# Mutating a helical minibinder against 40S ribosomal protein S12

The binder covered a mostly helical surface of metazoan 40S ribosomal protein S12, where a hydrophobic patch lay among charged side chains. It had 63 residues and approached with two helices.

Target sequence: MAEEGIAAGGVMDVNTALQEVLKTALIHDGLARGIREAAKALDKRQAHLCVLASNCDEPMYVKLVEALCAEHQINVDDNKKLGEWVGLCKIDREGKPRKVVGCSCVVVKDYGKESQAKDVIEEYFKCKK

Starting binder: GWREREIRRTRRLLRSFNAVLAELEEAAKRMSDGEALAMNRMMRDISRRFIARNERKLARLLQ

Structure prediction before any mutation:
């Protein structure tokens, strides 16, 4: 497992923290991936975090999800990167992602574990107000 | 202050949800696929619930 870049007392940046949070949530079946699953989770008030891709294909439904997320959303600029981070891809023999399916929206329903990454995300929202 | 900002925020949310609901209603008229229609209906139901919640919040703020 690669070391994190915090040995010198640095703080994990939000982008790195987001990737770790999504990975942990995926392992624990805590993600709603895609607009349909995300909207259902938000309606049930199960969402702790929304991640939206700026290059979405379904603006009407994304607009709804944005309004439901209110203050707990993070935007990413590439739906293919979001798809990769949440496991919508095949992993080749060398352990590299390929055949990545773009994902416009992901909701975290369950972070899974306590982590530095989760703490960074929570602090980000406290400072963003 | 804070109360006035919350009123403005709530009114903006209501305008947004009502616009989304209107778009969904128009789109449903052109749908024939059962899965697409079911997703649209689900999204309309969610929108209506959120509108109702925010209308109640607005009423309390205006008391």
């Amino acid at each position: 497992m690669a070391e994190e870049g915090i040995a010198a007392g640095g703080v994990m940046d939000v982008n790195t923290a987001l990737q770790e949070v999504l990975k942990t949530a995926l392992i624990h079946d805590g993600l709603a991936r895609g607009i349909r699953e995300a909207a259902k989770a938000l309606d049930k008030r199960q969402a702790h975090l929304c991640v939206l891709a700026s290059n979405c294909d379904e603006p009407m439904y994304v607009k709804l999800v944005e309004a439901l997320c209110a203050e707990h959303q993070i935007n990413v600029d590439d739906n293919k990167k979001l798809g990769e981070w949440v496991g919508l891809c095949k992993i080749d023999r060398e352990g590299k992602p390929r055949k990545v399916v773009g994902c416009s929206c992901v909701v975290v329903k369950d972070y899974g574990k306590e982590s530095q990454a989760k703490d960074v995300i929570e602090e980000y929202f406290k400072c963003k107000k | 202050g804070w109360r006035e900002r919350e009123i403005r925020r709530t009114r903006r949310l209501l305008r947004s949800f009502n616009a989304v609901l209107a778009e969904l209603e128009e789109a449903a008229k052109r749908m024939s696929d059962g899965e697409a229609l079911a997703m649209n209906r689900m999204m309309r139901d969610i929108s209506r619930r959120f509108i109702a919640r925010n209308e109640r919040k607005l009423a309390r703020l205006l008391q």

The target's patch comprised Ile35, Ala39, Met60, Tyr61, Leu64, Ala67 and Leu68, bordered by Arg36, Lys40, Asp43, Arg45 and Lys63. Every structure and outcome here was computed, and none was measured in a laboratory. Each step mutated the binder's running best and was compared with it.

## Step 1: L13R + S16T

On the binder's first helix, Leu13 grazed target Ala67, and Ser16 had no steady contact. Predicted binding was improved, and the pair was carried forward. Arg13 brushed target Ala67 and Ala70, while Thr16 packed against target Lys63. Threonine's extra methyl group may have helped, but neither mutation was tested alone.

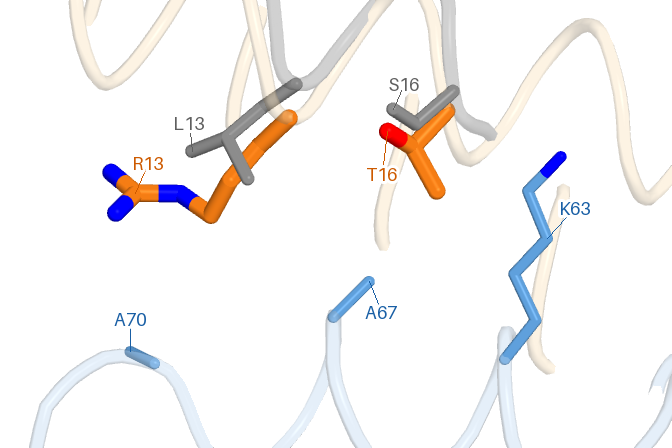
L13R + S16T beside target Lys63, Ala67 and Ala70, with old side chains gray, new ones orange and target residues blue. Each close-up shows one of several predicted models, with close polar atoms joined by dashes; some don't hold up in repeat predictions, and the text doesn't count them.

## Step 2: R13I + N40W + I46Q

Binder Arg13 skimmed target Ala67 and Ala70. On the second helix, Asn40 grazed target Tyr61, and Ile46 rested on target Ala39, Asp43 and Leu68. The mutations were predicted to weaken binding greatly and were discarded. No reliable pose emerged, although polar glutamine plausibly suited Ile46's largely hydrophobic site poorly.

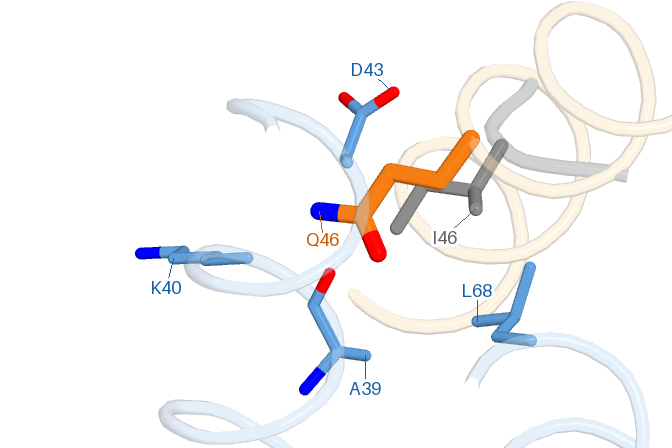
I46Q, laid onto the earlier design's pose, with target Ala39, Lys40, Asp43 and Leu68.

## Step 3: A27D

Ala27, on the binder's first helix, lightly touched target Met60. With aspartate there, predicted binding was reduced, so alanine stayed. Asp27 made no lasting contact, and its charge was probably a poor match for the nonpolar methionine.

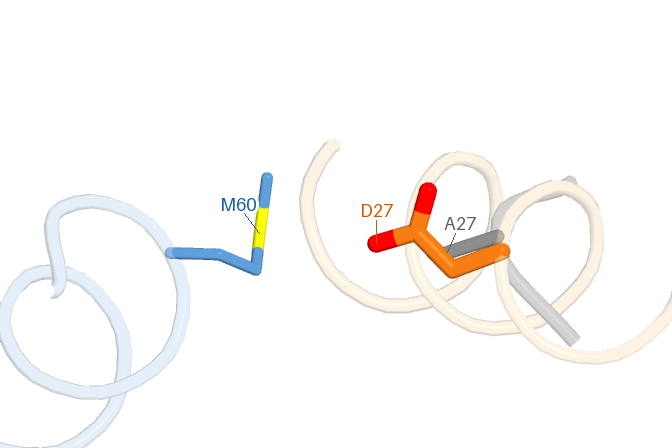
A27D beside target Met60.

## Step 4: R13I + T16E + I46W

Binder Arg13 lay near target Ala67 and Ala70, Thr16 against target Lys63, and Ile46 against target Ala39, Asp43 and Leu68. Predicted binding was sharply reduced, and the set was dropped. The complex could not be modelled confidently. Tryptophan may have overfilled Ile46's site, though R13I was also shared with step 2.

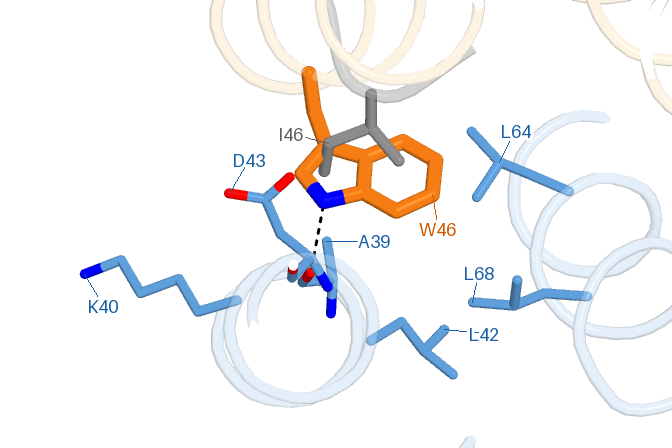
I46W among target Ala39, Lys40, Leu42, Asp43, Leu64 and Leu68.

## Step 5: A19D + M42W + R53E

Binder Ala19 grazed target Lys63, and Met42 lay across target Arg36 and Lys40. Arg53 formed a salt bridge and backbone hydrogen bond with target Asp43, close to the like-charged target Arg45. Predicted binding was essentially unchanged, and the running best stood. Asp19 remained marginal, Trp42 added target Ala39, and Glu53 paired with target Arg45, perhaps trading one salt bridge for a comparable one.

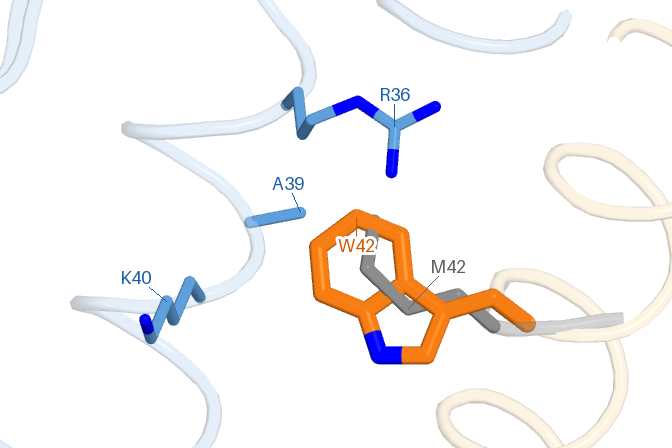
M42W with target Arg36, Ala39 and Lys40.

## Step 6: R13L + L24M + M39E

Binder Arg13 brushed target Ala67 and Ala70, Leu24 contacted target Met60 and Tyr61, and Met39 contacted target Ile35, Arg36 and Tyr61. The mutations were predicted to strengthen binding, and all were kept. The restored Leu13 had no steady partner, while Met24 retained both of leucine's. Glu39 lost target Ile35 and approached the like-charged target Glu58. These contacts did not readily explain the gain.

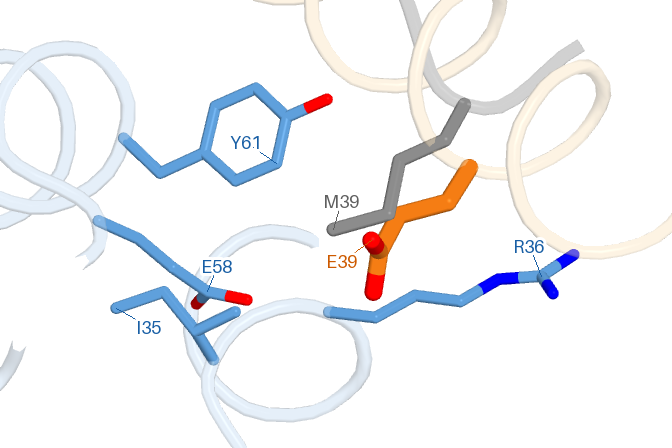
M39E with target Ile35, Arg36, Glu58 and Tyr61.

## Step 7: E39L + R49Y

Binder Glu39 leaned on target Arg36 and Tyr61, and Arg49 formed a salt bridge with target Asp43. Predicted binding was greatly reduced, and neither mutation was retained. Leu39 kept both packing partners, whereas Tyr49 scarcely reached the aspartate, making the lost charge pair the likelier cause.

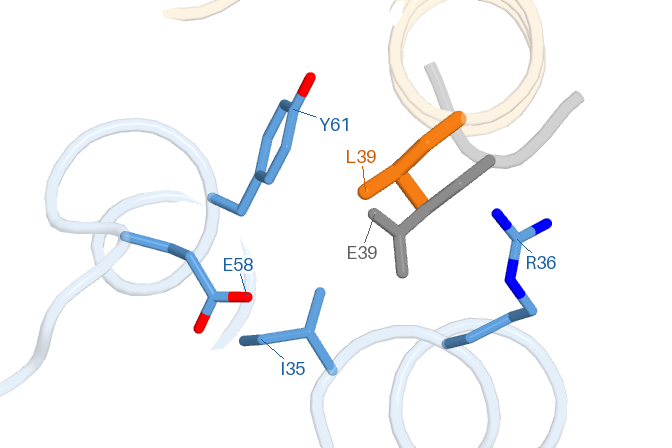
E39L with target Ile35, Arg36, Glu58 and Tyr61.

## Step 8: N40Y + M43W + R49H

Binder Asn40 skimmed target Tyr61, Met43 sat among target Ile35, Arg36, Ala39 and Tyr61, and Arg49 paired with target Asp43. This combination was predicted to weaken binding severely and was set aside. Tyr40 made no steady contact, Trp43 additionally reached target Leu64 and Val65, and His49 hydrogen-bonded to the aspartate. Crowding by tryptophan or the missing salt bridge could have been responsible.

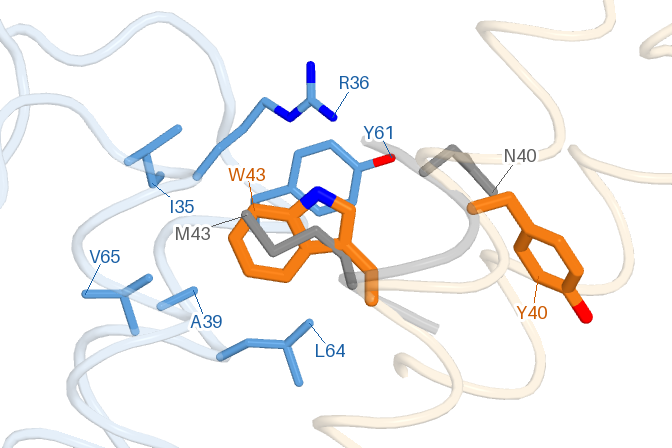
M43W + N40Y with target Ile35, Arg36, Ala39, Tyr61, Leu64 and Val65.

## Step 9: S47D

Ser47, on the binder's second helix, only just reached target Leu64. Aspartate improved predicted binding and entered the running best. Asp47 packed against that leucine, binder Phe17 regained target Leu68, and binder Arg9 formed a salt bridge with target Glu71. Since aspartate is an unlikely partner for leucine, the benefit may have come from a small shift in seating.

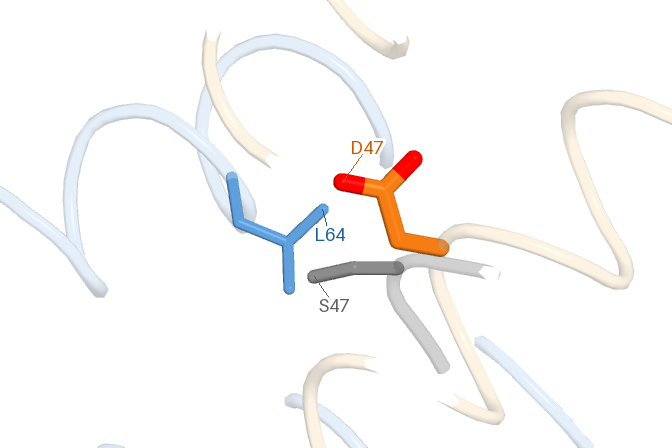
S47D beside target Leu64.

## Step 10: A38E + M42E

Binder Ala38 had no steady partner, and Met42 rested on target Arg36 and Lys40. Predicted binding was reduced, so the pair was dropped. Glu42 formed salt bridges with both basic residues, and Glu38 grazed target Arg36. These attractive contacts did not account for the loss.

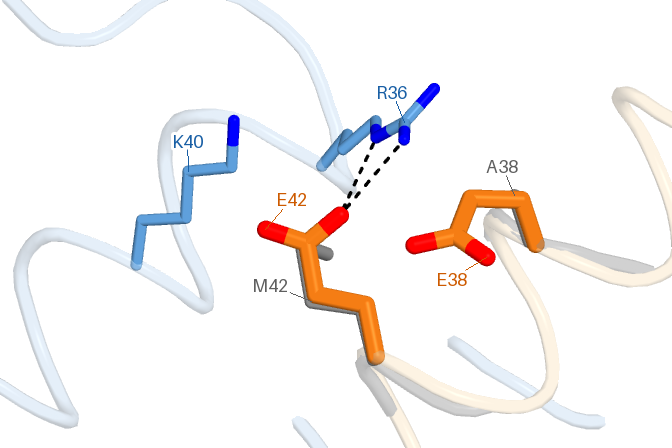
M42E + A38E with target Arg36 and Lys40.

## Step 11: D47E

Binder Asp47 lay against target Leu64. Lengthening it by one methylene group was predicted to weaken binding greatly, and aspartate was retained. Glu47 hardly touched the leucine, while binder Phe17 lost target Leu68 and binder Val20 lost target Leu64. The site apparently had room only for a short side chain.

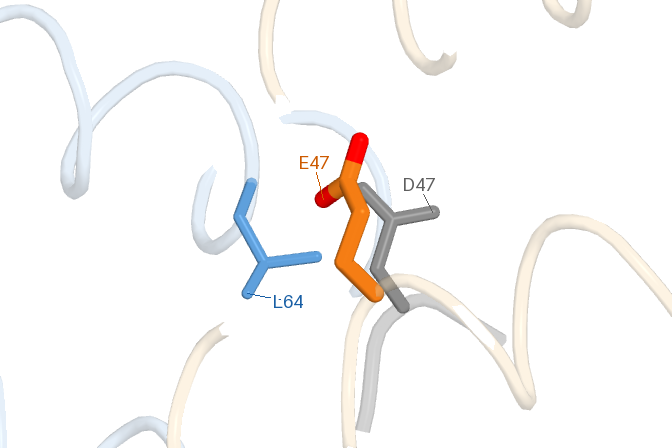
D47E beside target Leu64.

## Step 12: M42E + F50A

Binder Met42 contacted target Arg36 and Lys40, and Phe50 covered target Asp43 and Leu68. The pair left predicted binding about the same and was not adopted. Glu42 again formed both salt bridges, while Ala50 only brushed target Leu68 and Glu71. The aromatic ring seemed dispensable in this setting.

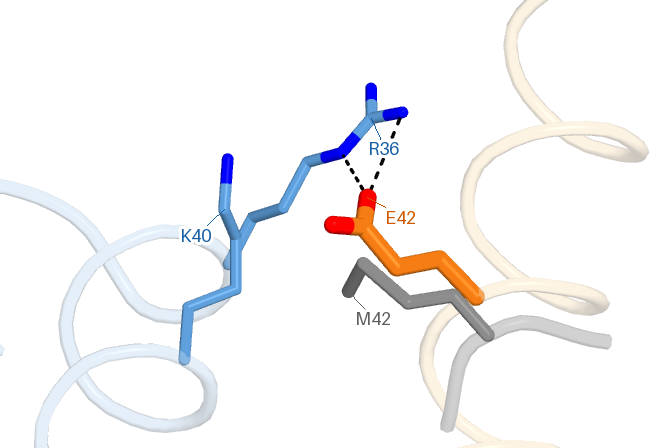
M42E with target Arg36 and Lys40.

## Step 13: E23Q + M42E + F50A

Binder Glu23 touched target Met60 and paired with target Lys63. Met42 lay on target Arg36 and Lys40, and Phe50 on target Asp43 and Leu68. Predicted binding was practically unchanged, leaving the running best in place. Glu42 and Ala50 behaved much as before. Gln23 kept the methionine contact without the salt bridge, suggesting that this charge pair contributed little.

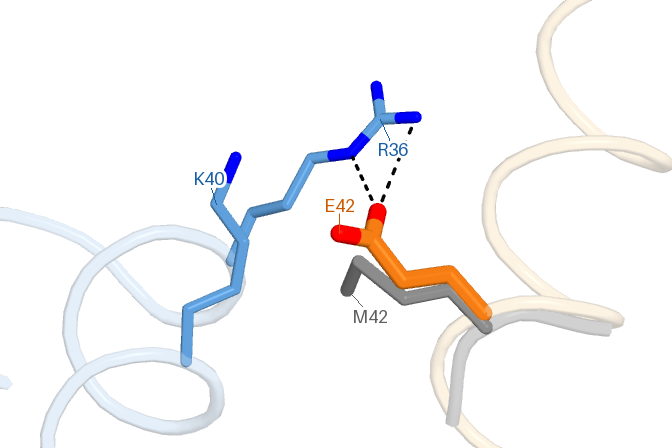
M42E beside target Arg36 and Lys40.

## Step 14: M42E

Binder Met42, lying across target Arg36 and Lys40, was replaced alone. Predicted binding was effectively unchanged, and methionine stayed. Glu42 bridged both residues, perhaps only repaying the cost of shedding water. This implicated A38E, alone or combined with M42E, in step 10.

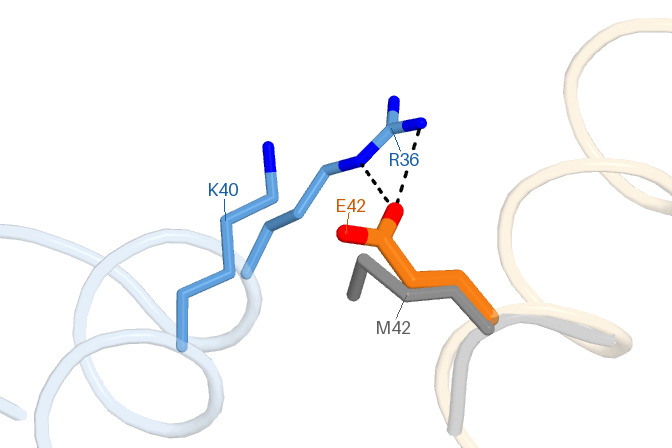
M42E shown with target Arg36 and Lys40.

## Step 15: I46A + F50Y + R53W

Binder Ile46 contacted target Ala39, Asp43 and Leu68, Phe50 contacted the latter two, and Arg53 paired with the aspartate. A large reduction in predicted binding followed, and the set was discarded. Ala46 merely grazed target Asp43, and Trp53 packed against it. Tyr50 hydrogen-bonded to it and touched target Leu64 and Leu68. Lost hydrophobic bulk at position 46 was a plausible but unisolated cause.

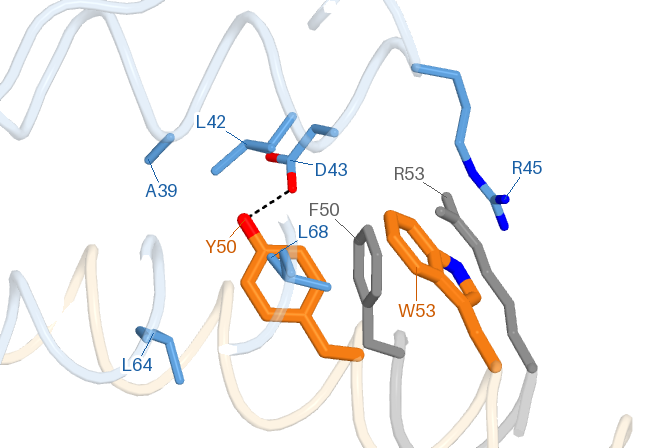
F50Y + R53W with target Ala39, Leu42, Asp43, Arg45, Leu64 and Leu68.

## Step 16: M31I + E39G + R53L

Met31, in the binder's loop, skimmed target Tyr61, Glu39 rested on that tyrosine, and Arg53 bonded to target Asp43. Predicted binding was roughly unchanged, and nothing was carried forward. Ile31 had no steady contact, Gly39 brushed target Arg36, and Leu53 brushed target Arg45. None of the original side chains appeared essential, although a new hydrogen bond from binder Asn40 to target Tyr61 may have compensated.

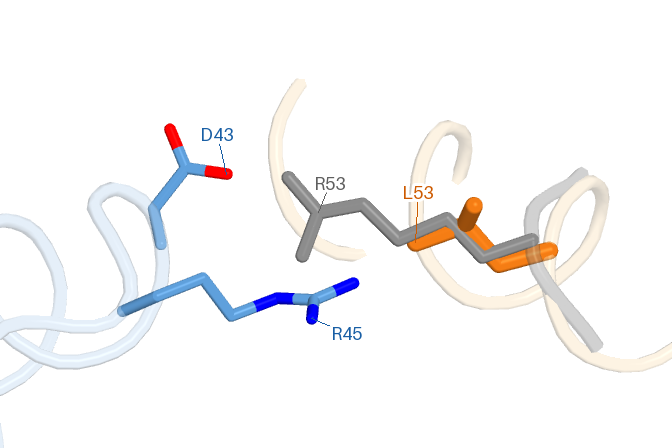
R53L with target Asp43 and Arg45.

## Step 17: E23I + A27Y + A36F

Binder Glu23 and Ala27 both contacted target Met60, with Glu23 also bridging to target Lys63, and binder Ala36 grazed target Tyr61. The mutations were predicted to weaken binding substantially and were not kept. All three new side chains converged on target Met60, possibly crowding it.

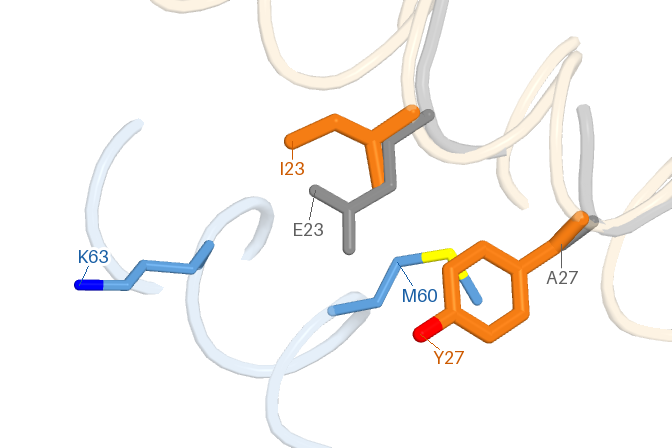
E23I + A27Y with target Met60 and Lys63.

## What the predictions favored

The best design overall came from step 9 and differed from the start by S16T + L24M + M39E + S47D. Its interface was modelled confidently, and its predicted binding was greatly improved.

Final binder: GWREREIRRTRRLLRTFNAVLAEMEEAAKRMSDGEALAENRMMRDIDRRFIARNERKLARLLQ

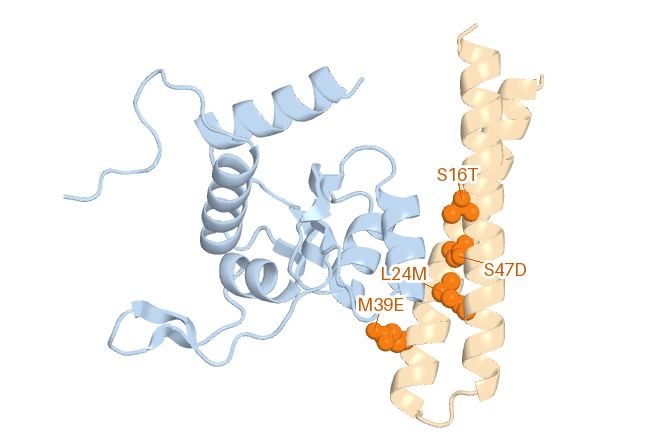
The final complex, with the target pale blue, the binder pale orange and side chains differing from the start as orange spheres.

Binder Phe17, Val20, Met24, Met43 and Ile46 carried the modelled interface over the target's hydrophobic patch, although the first two were never varied. The predictions favored medium-sized nonpolar side chains at binder positions 43 and 46, and arginine at 49 opposite target Asp43, with the caveat that these positions changed only alongside others. Single mutations supported aspartate at binder position 47 and alanine over aspartate at 27. Binder positions 39, 42, 50 and 53 were more tolerant, and extra salt bridges from 42 brought no predicted gain. The changes to avoid were glutamate at binder position 47, probably glutamate at 38, and a cluster of bulky side chains around target Met60.